Q: The target is a DUF1496 domain-containing protein from Dickeya, possibly just one domain of it: MKIRAMVWWILILFPAVTWADYRECNIANGQVISCGPWFQGSAPILQNGEYRKCTIANGRVTFCATWYQGSTVVLKEGAYRECNIANGRVTFCGKWYQGKAVVNTLN

The starting binder is an antibody Fv, with heavy (HC) and light (LC) chains: VH: QVQLVQSGAEVKKPGASVKVSCKASGYTFSRHSLSWVRQAPGQGLEWMGWINKYVDDISYNQKLQGRVTMTTDTSTSTAYMELRSLRSDDTAVYYCARGNYLRLSLLVYWGQGTLVTVSS VL: DIVMTQSPDSLAVSLGERATINCKSSQSLLGSGSSVSFLTWYQQKPGQPPKLLIYWASTRESGVPDRFSGSGSGTDFTLTISSLQAEDVAVYYCQSFYEGVITFGQGTKLEIK

Folding the sequences together gives this model.
């Protein structure tokens, strides 16, 4: 007898499509001044209130690992700042950031 | 397309509180900061602070220290500004305003304003 | 705290003439490592909310007529209306962003002479 495994049985569990458009942007005085093409690679991303190291393809998150440990650029107190992250949570933020960072540019 | 619609005018007595609402449409409310700005009659603009719940970022103008609370309700796409212990010099038009999606300090979209009158 | 000072407090200019409004910041608004100064200009007509005109000192917002221009860098900035029209009667505000804080100038009232 033929399989009804109808291809729709094979649930491809895609992560929920998040509204995201990640790009590498230039930041001055904690504000974005220009952005490049869609980001490809890994970056610390805020996911459900916690920072995780996530893989990004074509500007969209495809996979997130465990809690991030380290420093990253965070929007805090109205500006992008370099902050320390412990167990996915912000612990200390410095002054406004100048440099490149991965930013969700979705309007 | 972005639209900010505020609650109606209010008359309050000194010592009371007021809570002004700002209903947003035409964008993803939870992702963007919203500022509150007030203007006393015949006076200039005064920034009161902003709120962005997506990143848990709330910042108040220190001159309003302890009297202002900003909140949001994402299920209704509505922001609120509450000012407590009202004084006559709090009489002003209160605006909500939102920036461009990348340029957080620009106030591009403005609500129509809410007049709050504080008088005995 | 940053102080934003506009001059003059008011001015009257004949139709078709040039209007110039100055804004001074007590702190440099120049972005570290860039040519961008974080100064914004707004127009507010009677009974209306403010309208964004110019950002980053000199970049015109979409839909703003070419007669509006901004110049300056660091601490000293200028808004220029090259040929004043009747609909330009308004109060003009400069705005800084510095250390996460938005501060407005006191405003400049522009009238027709």
């Amino acid at each position: 007898m033929k399989i009804r495994a109808m291809v729709w049985w094979i649930l491809i569990l895609f992560p929920a499509v998040t509204w995201a458009d990640y790009r590498e942007c230039n930041i001055a005085n904690g504000q974005v001044i220009s952005c490049g093409p869609w980001f490809q690679g890994s970056a610390p991303i805020l996911q459900n209130g916690e920072y995780r190291k996530c893989t990004i393809a074509n500007g969209r998150v495809t996979f997130c690992a465990t809690w991030y440990q380290g420093s990253t650029v965070v929007l805090k107190e109205g500006a992008y700042r370099e902050c320390n992250i412990a167990n996915g949570r912000v612990t200390f933020c410095g002054k406004w950031y100048q440099g490149k960072a991965v930013v969700n540019t979705l309007n | 397309q972005v639209q900010l619609v505020q609650s109606g005018a209010e008359v309050k007595k000194p010592g009371a509180s007021v809570k002004v609402s700002c209903k947003a449409s035409g964008y993803t409310f939870s992702r963007h900061s919203l500022s509150w700005v007030r203007q006393a009659p015949g006076q200039g603009l005064e920034w009161m602070g902003w709120i962005n719940k997506y990143v848990d970022d709330i910042s108040y103008n220190q001159k309003l220290q302890g009297r202002v609370t900003m909140t949001t309700d994402t299920s209704t796409s509505t922001a609120y500004m509450e000012l407590r212990s009202l004084r006559s010099d709090d009489t002003a038009v209160y605006y909500c305003a939102r920036g461009n999606y990348l340029r957080l300090s620009l106030l591009v979209y403005w609500g129509q304003g809410t007049l709050v009158t504080v008088s005995s | 705290d940053i102080v934003m000072t506009q001059s003059p407090d008011s001015l009257a200019v004949s139709l078709g003439e040039r209007a110039t409004i100055n804004c001074k910041s007590s702190q440099s608004l120049l972005g570290s490592g860039s040519s961008v100064s974080f100064l914004t200009w707004y127009q507010q007509k009677p009974g209306q909310p403010p309208k964004l005109l110019i950002y980053w000192a000199s970049t015109r917002e979409s839909g703003v007529p070419d007669r509006f221009s901004g110049s300056g860098s660091g601490t000293d900035f200028t808004l220029t209306i090259s040929s004043l029209q009747a609909e330009d009667v308004a109060v003009y505000y400069c705005q800084s962003f510095y250390e996460g804080v938005i501060t407005f100038g006191q405003g400049t009232k522009l009238e027709i002479k």

Where does it sit?

A: Across strands and loops, with HC around target L75 to G78 and T105 to N107, and LC around target A28 to I33 and W96. Binder residues carry HC or LC, target residues have no chain label, and numbering is sequential along each chain. Every structure and outcome here is computed, and none is measured. Each variant is built on and compared with the template, the best design so far.

Q: How does HC D57W change affinity for the target?

A: It is predicted to lower it sharply. In CDR-H2, HC D57 rests against K76 and hydrogen-bonds to the backbone of E77 and G78. Tryptophan cannot accept those bonds, and the variant has no reliable pose, suggesting that nothing compensates in this setting.

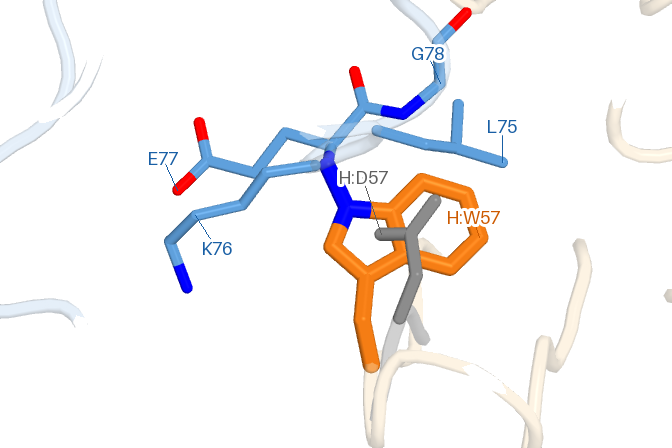
HC D57W beside target L75 to G78, with the old side chain gray, the new one orange and target residues blue. Throughout, dashed lines are the polar contacts of just the one model drawn; the discussion ignores those that don't recur across predictions.

Q: What's the binding outcome of HC D57W, HC L104P and LC V36Y together?

A: A large predicted reduction, again without a dependable pose. HC L104 in CDR-H3 and LC V36 in CDR-L1 normally make hydrophobic contacts with L75 and I33. Proline and tyrosine may disturb these, but HC D57W alone could account for the drop.

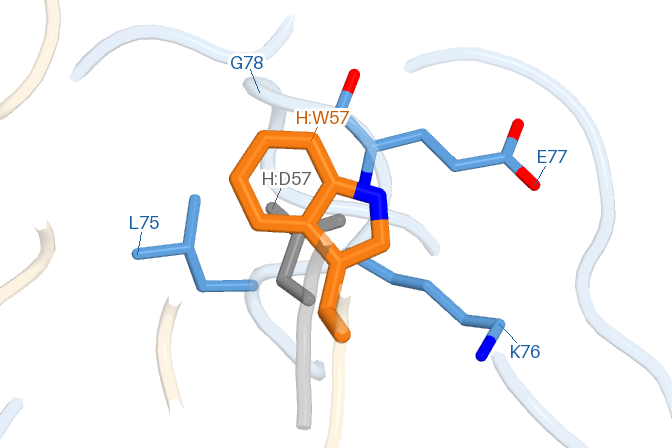
HC D57W in this variant, beside target L75 to G78.

Q: Is the binder worse than the template after HC Y54R, HC S105D and LC G31I?

A: Yes, it is predicted to bind far worse. The original contacts are faint: HC Y54 with Y22 and L46, HC S105 with Q31, and LC G31 with A28 and N29. New charge or bulk could interfere, but the pose is too uncertain to say which.

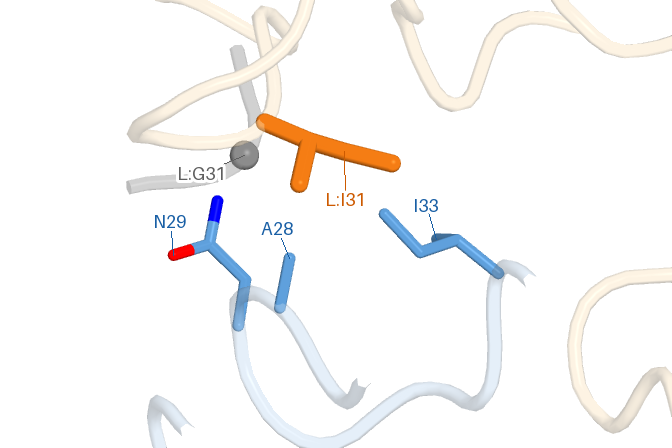
LC G31I with target A28, N29 and I33.

Q: Imagine a version differing only by HC W50N, LC F97L and LC G100P. How would its affinity compare?

A: It is expected to be lower, with no trustworthy pose. HC W50 lies against G78 and LC F97 against Q31, while LC G100 grazes E77 and W96. Losing aromatic surface or stiffening CDR-L3 could be responsible.

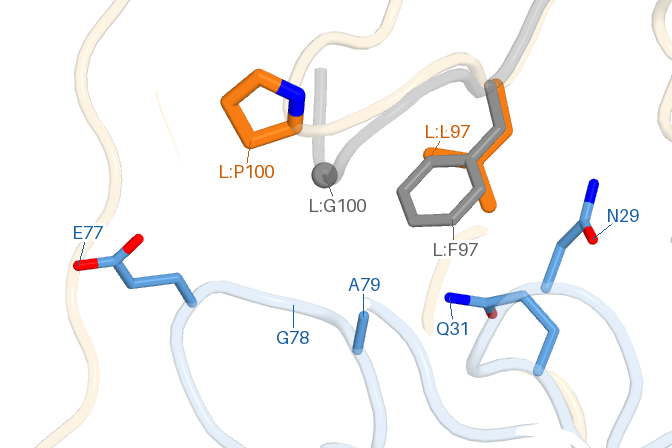
LC F97L and LC G100P near target N29, Q31, E77 and G78.

Q: Is LC G31E tolerated without loss of affinity?

A: No, the predicted loss is large and the pose unresolved. This CDR-L1 glycine only skims A28 and N29. Since both glutamate and isoleucine appear in much poorer variants, the position may lack room or need a backbone shape that favors glycine.

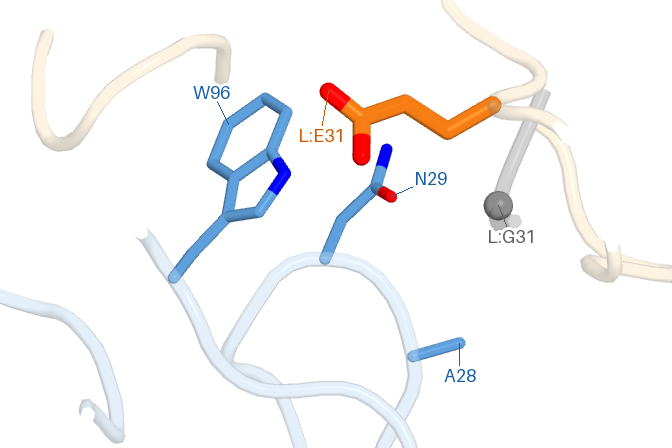
LC G31E laid onto the template's pose, with target A28, N29 and W96.

Q: Does HC V55Y help or hurt?

A: Neither, by the prediction. In CDR-H2, valine touches L75, and the longer tyrosine reaches L46 too. HC Y54 also settles against L46, and HC L104 gains a backbone hydrogen bond with Q31. These additions bring no clear benefit, so the template stays.

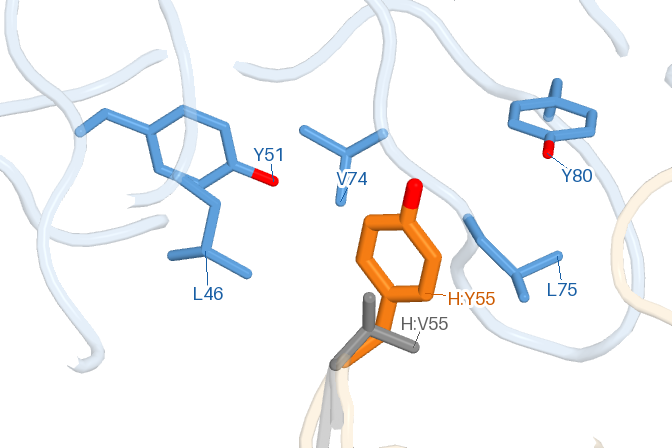
HC V55Y with target L46, Y51 and L75.

Q: How do HC V55Y, HC D57W and HC S105N together change affinity?

A: They probably raise it, and this becomes the template. HC Y55 spans L46 and L75. HC W57 gives up aspartate's bonds, but lies along L75 to G78 and hydrogen-bonds to the L75 backbone. HC Y54 gains contact and a backbone hydrogen bond with L46, and HC Y101 reaches L106. HC N105, like the serine, only brushes Q31.

Tryptophan's changed fortunes suggest that it needs a partner. HC Y55 is a plausible one, though HC S105N may contribute.

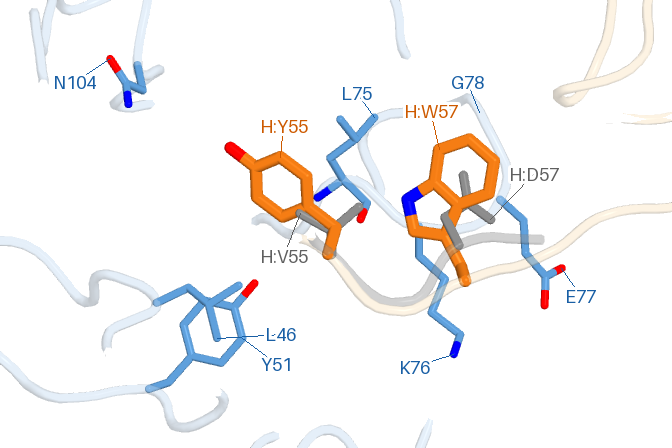
HC D57W and HC V55Y with target L46, Y51 and L75 to G78.

Q: What's the binding outcome of HC R31Y?

A: A predicted improvement, which is carried forward. In the template, this CDR-H1 arginine touches L106 and hydrogen-bonds to its backbone. Tyrosine drops the bond but contacts both L106 and T18, so a broad ring may suit this partly hydrophobic surface better. HC Y101 also gains a hydrogen bond to the N104 backbone, although it leaves N107 and HC L102 leaves V32.

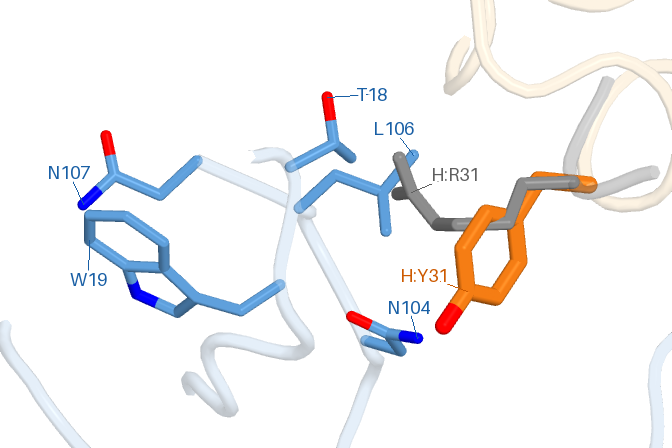
HC R31Y with target T18, N104 and L106.

Q: Is the binder worse after HC T28H?

A: Yes, it is modelled as binding worse. This CDR-H1 threonine just grazes T18, and histidine makes no lasting target contact. HC Y101 loses its bond to N104, and LC E99 loses contact with K95. The cost may be indirect, through a shift in how the binder sits.

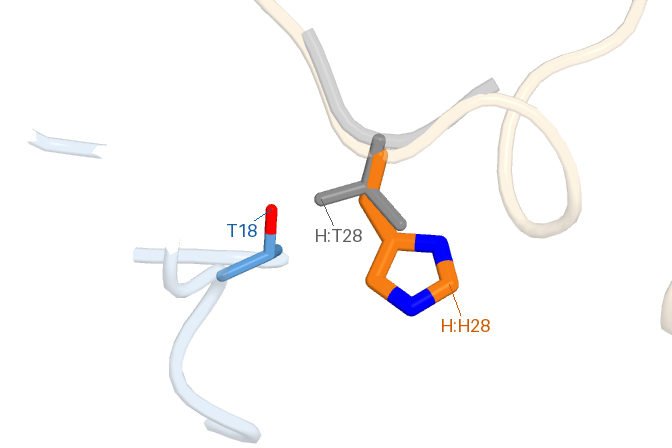
HC T28H with target T18.

Q: Suppose only HC Y55W is changed. How would affinity compare?

A: It is predicted to be much lower, and no convincing pose emerges. Tyrosine fits against L46 and L75. Given that the smaller valine is accommodated in the starting design, tryptophan is probably too wide for this spot.

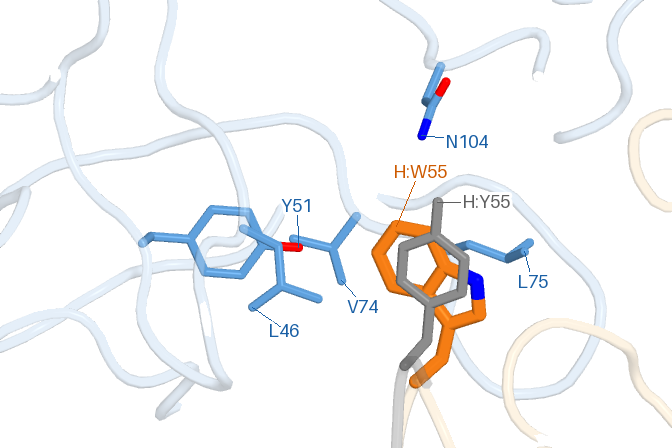
HC Y55W with target L46, Y51 and L75.

Q: Is HC L102N tolerated?

A: No, predicted affinity falls steeply. Leucine in CDR-H3 rests on T105, whereas asparagine moves to V32. HC Y101 also shifts toward V32, losing L106 and its bond to N104, and LC L30 loses a backbone bond with N29. A new contact between HC H32 and N107 evidently cannot compensate. The nonpolar leucine seems to keep the loop seated.

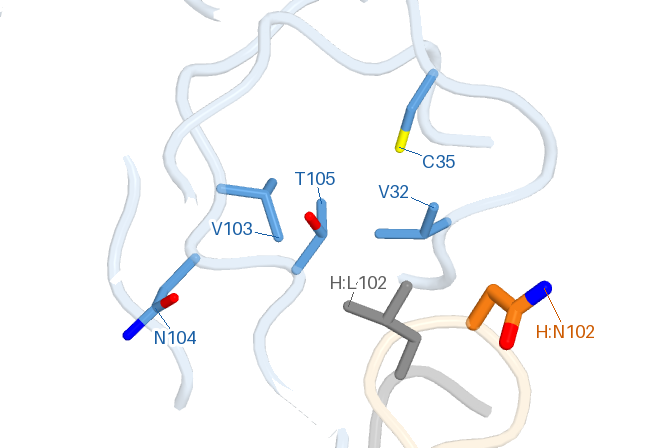
HC L102N with target V32, N104 and T105.

Q: Does the reversal HC W57D help or hurt?

A: It hurts greatly in the prediction. Aspartate recovers its original bonds to the E77 and G78 backbone and still touches K76, but loses tryptophan's broad coverage and bond to L75. LC E99 also loses its salt bridge with K95. This isolates tryptophan's value in the current template, despite its cost in the starting design.

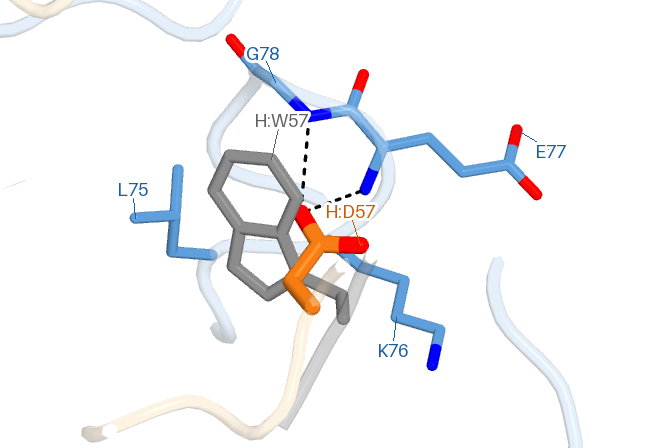
HC W57D with target L75 to G78.

Q: How do LC S32G, LC Y98M and LC E99F change affinity?

A: They probably lower it a great deal. In CDR-L1, glycine keeps the backbone bond that LC S32 makes with N29 but loses the one with Q98. In CDR-L3, methionine gives up tyrosine's contact with W96 and scarcely reaches N29. Phenylalanine still meets W96, but cannot replace glutamate's salt bridge with K95. Any of these losses could matter.

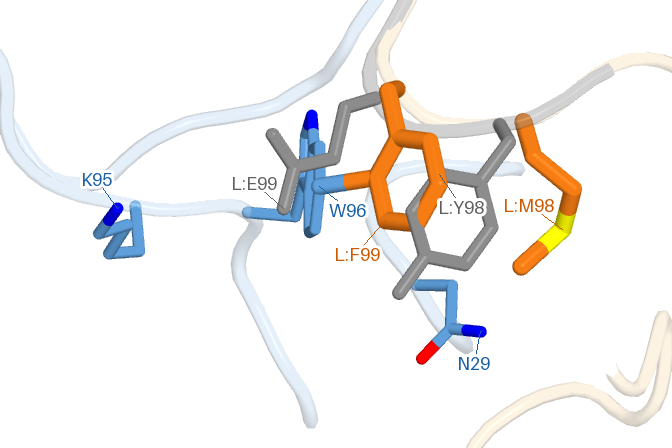
LC E99F and LC Y98M with target N29, K95 and W96.

Q: What's the binding outcome of LC V101P?

A: A predicted improvement, giving a new template. Neither valine nor proline makes steady target contact from this CDR-L3 position. However, LC F97 gains a backbone bond with Q31 and contact with G78, and HC W50 reaches E77. Meanwhile HC L104 leaves G78, and LC L30 and LC F38 lose their contacts with N29. Proline restricts the backbone, so it may hold the loop in a more favorable shape.

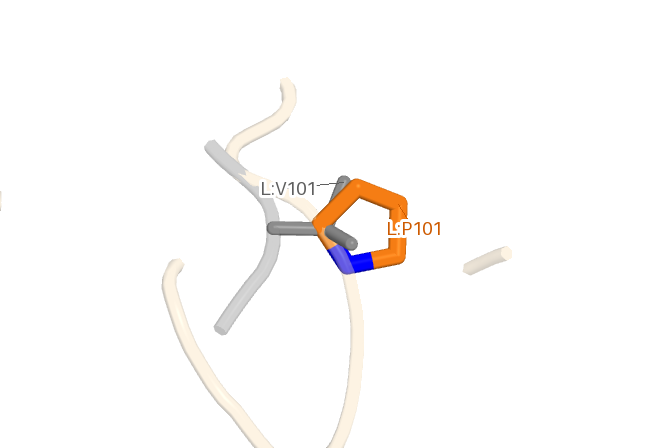
LC V101P, with no target residue close enough to be drawn.

Q: Is the binder worse after HC K53Q, HC Y101L and LC S37N?

A: Yes, it is expected to bind worse, so the template stands. HC position 53 and LC position 37 have no steady target contact before or after. HC L101 keeps tyrosine's contacts with T105 and L106 but loses the hydrogen bond to the N104 backbone. That may outweigh the regained contacts of HC L102 with V32 and LC F38 with N29, though no substitution is isolated.

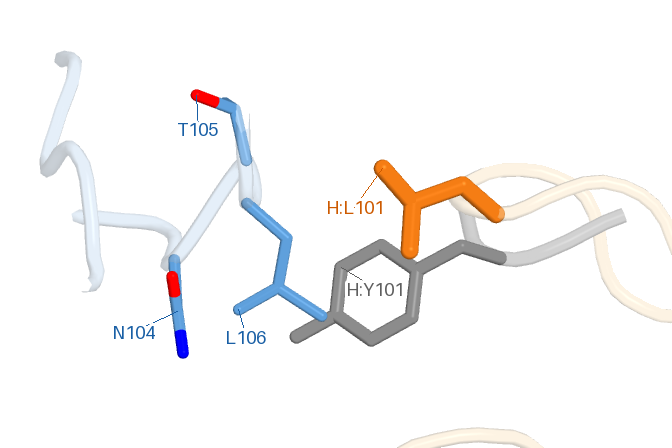
HC Y101L with target N104, T105 and L106.

Q: Which design is best overall?

A: The one carrying HC R31Y, HC V55Y, HC D57W, HC S105N and LC V101P. It has a confidently modelled interface and is predicted to bind far better than the start: VH: QVQLVQSGAEVKKPGASVKVSCKASGYTFSYHSLSWVRQAPGQGLEWMGWINKYYDWISYNQKLQGRVTMTTDTSTSTAYMELRSLRSDDTAVYYCARGNYLRLNLLVYWGQGTLVTVSS VL: DIVMTQSPDSLAVSLGERATINCKSSQSLLGSGSSVSFLTWYQQKPGQPPKLLIYWASTRESGVPDRFSGSGSGTDFTLTISSLQAEDVAVYYCQSFYEGPITFGQGTKLEIK

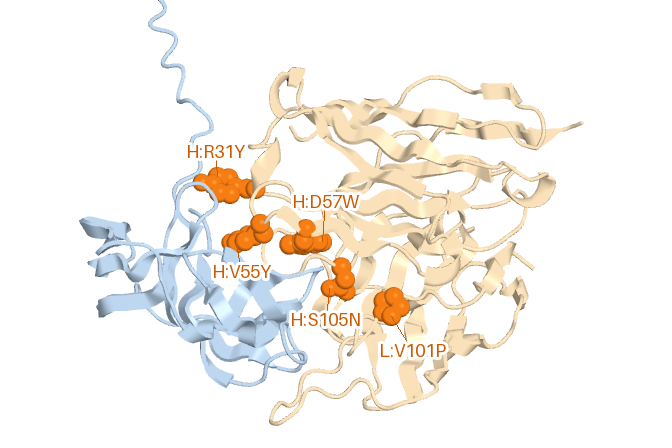
The final complex, with the target pale blue, the binder pale orange and side chains that differ from the start as orange spheres.

Q: What does this target want from a binder?

A: The predictions favor aromatic side chains that cover its surface and hydrogen-bond to its backbone. HC Y54, HC Y55 and HC W57 cover L46 and L75 to G78, with HC W50 and HC L104 alongside. The tryptophan at HC 57 is favored only in designs that also carry HC Y55 and HC N105. Around T18 and N104 to L106, the preference is for tyrosine at HC 31, nonpolar leucine at HC 102 and probably tyrosine at HC 101.

LC V36, LC F38, LC W56 and LC F97 supply nonpolar surface around Q31 and I33, while LC S32, LC Y98 and LC E99 hydrogen-bond to N29 in the final model. Behind them, proline is favored at LC 101.

The predictions argue against replacing glycine at LC 31 with a large residue, and against tryptophan at HC 55, asparagine at HC 102 and histidine at HC 28. They also discourage returning HC 57 to aspartate once the other substitutions are in place.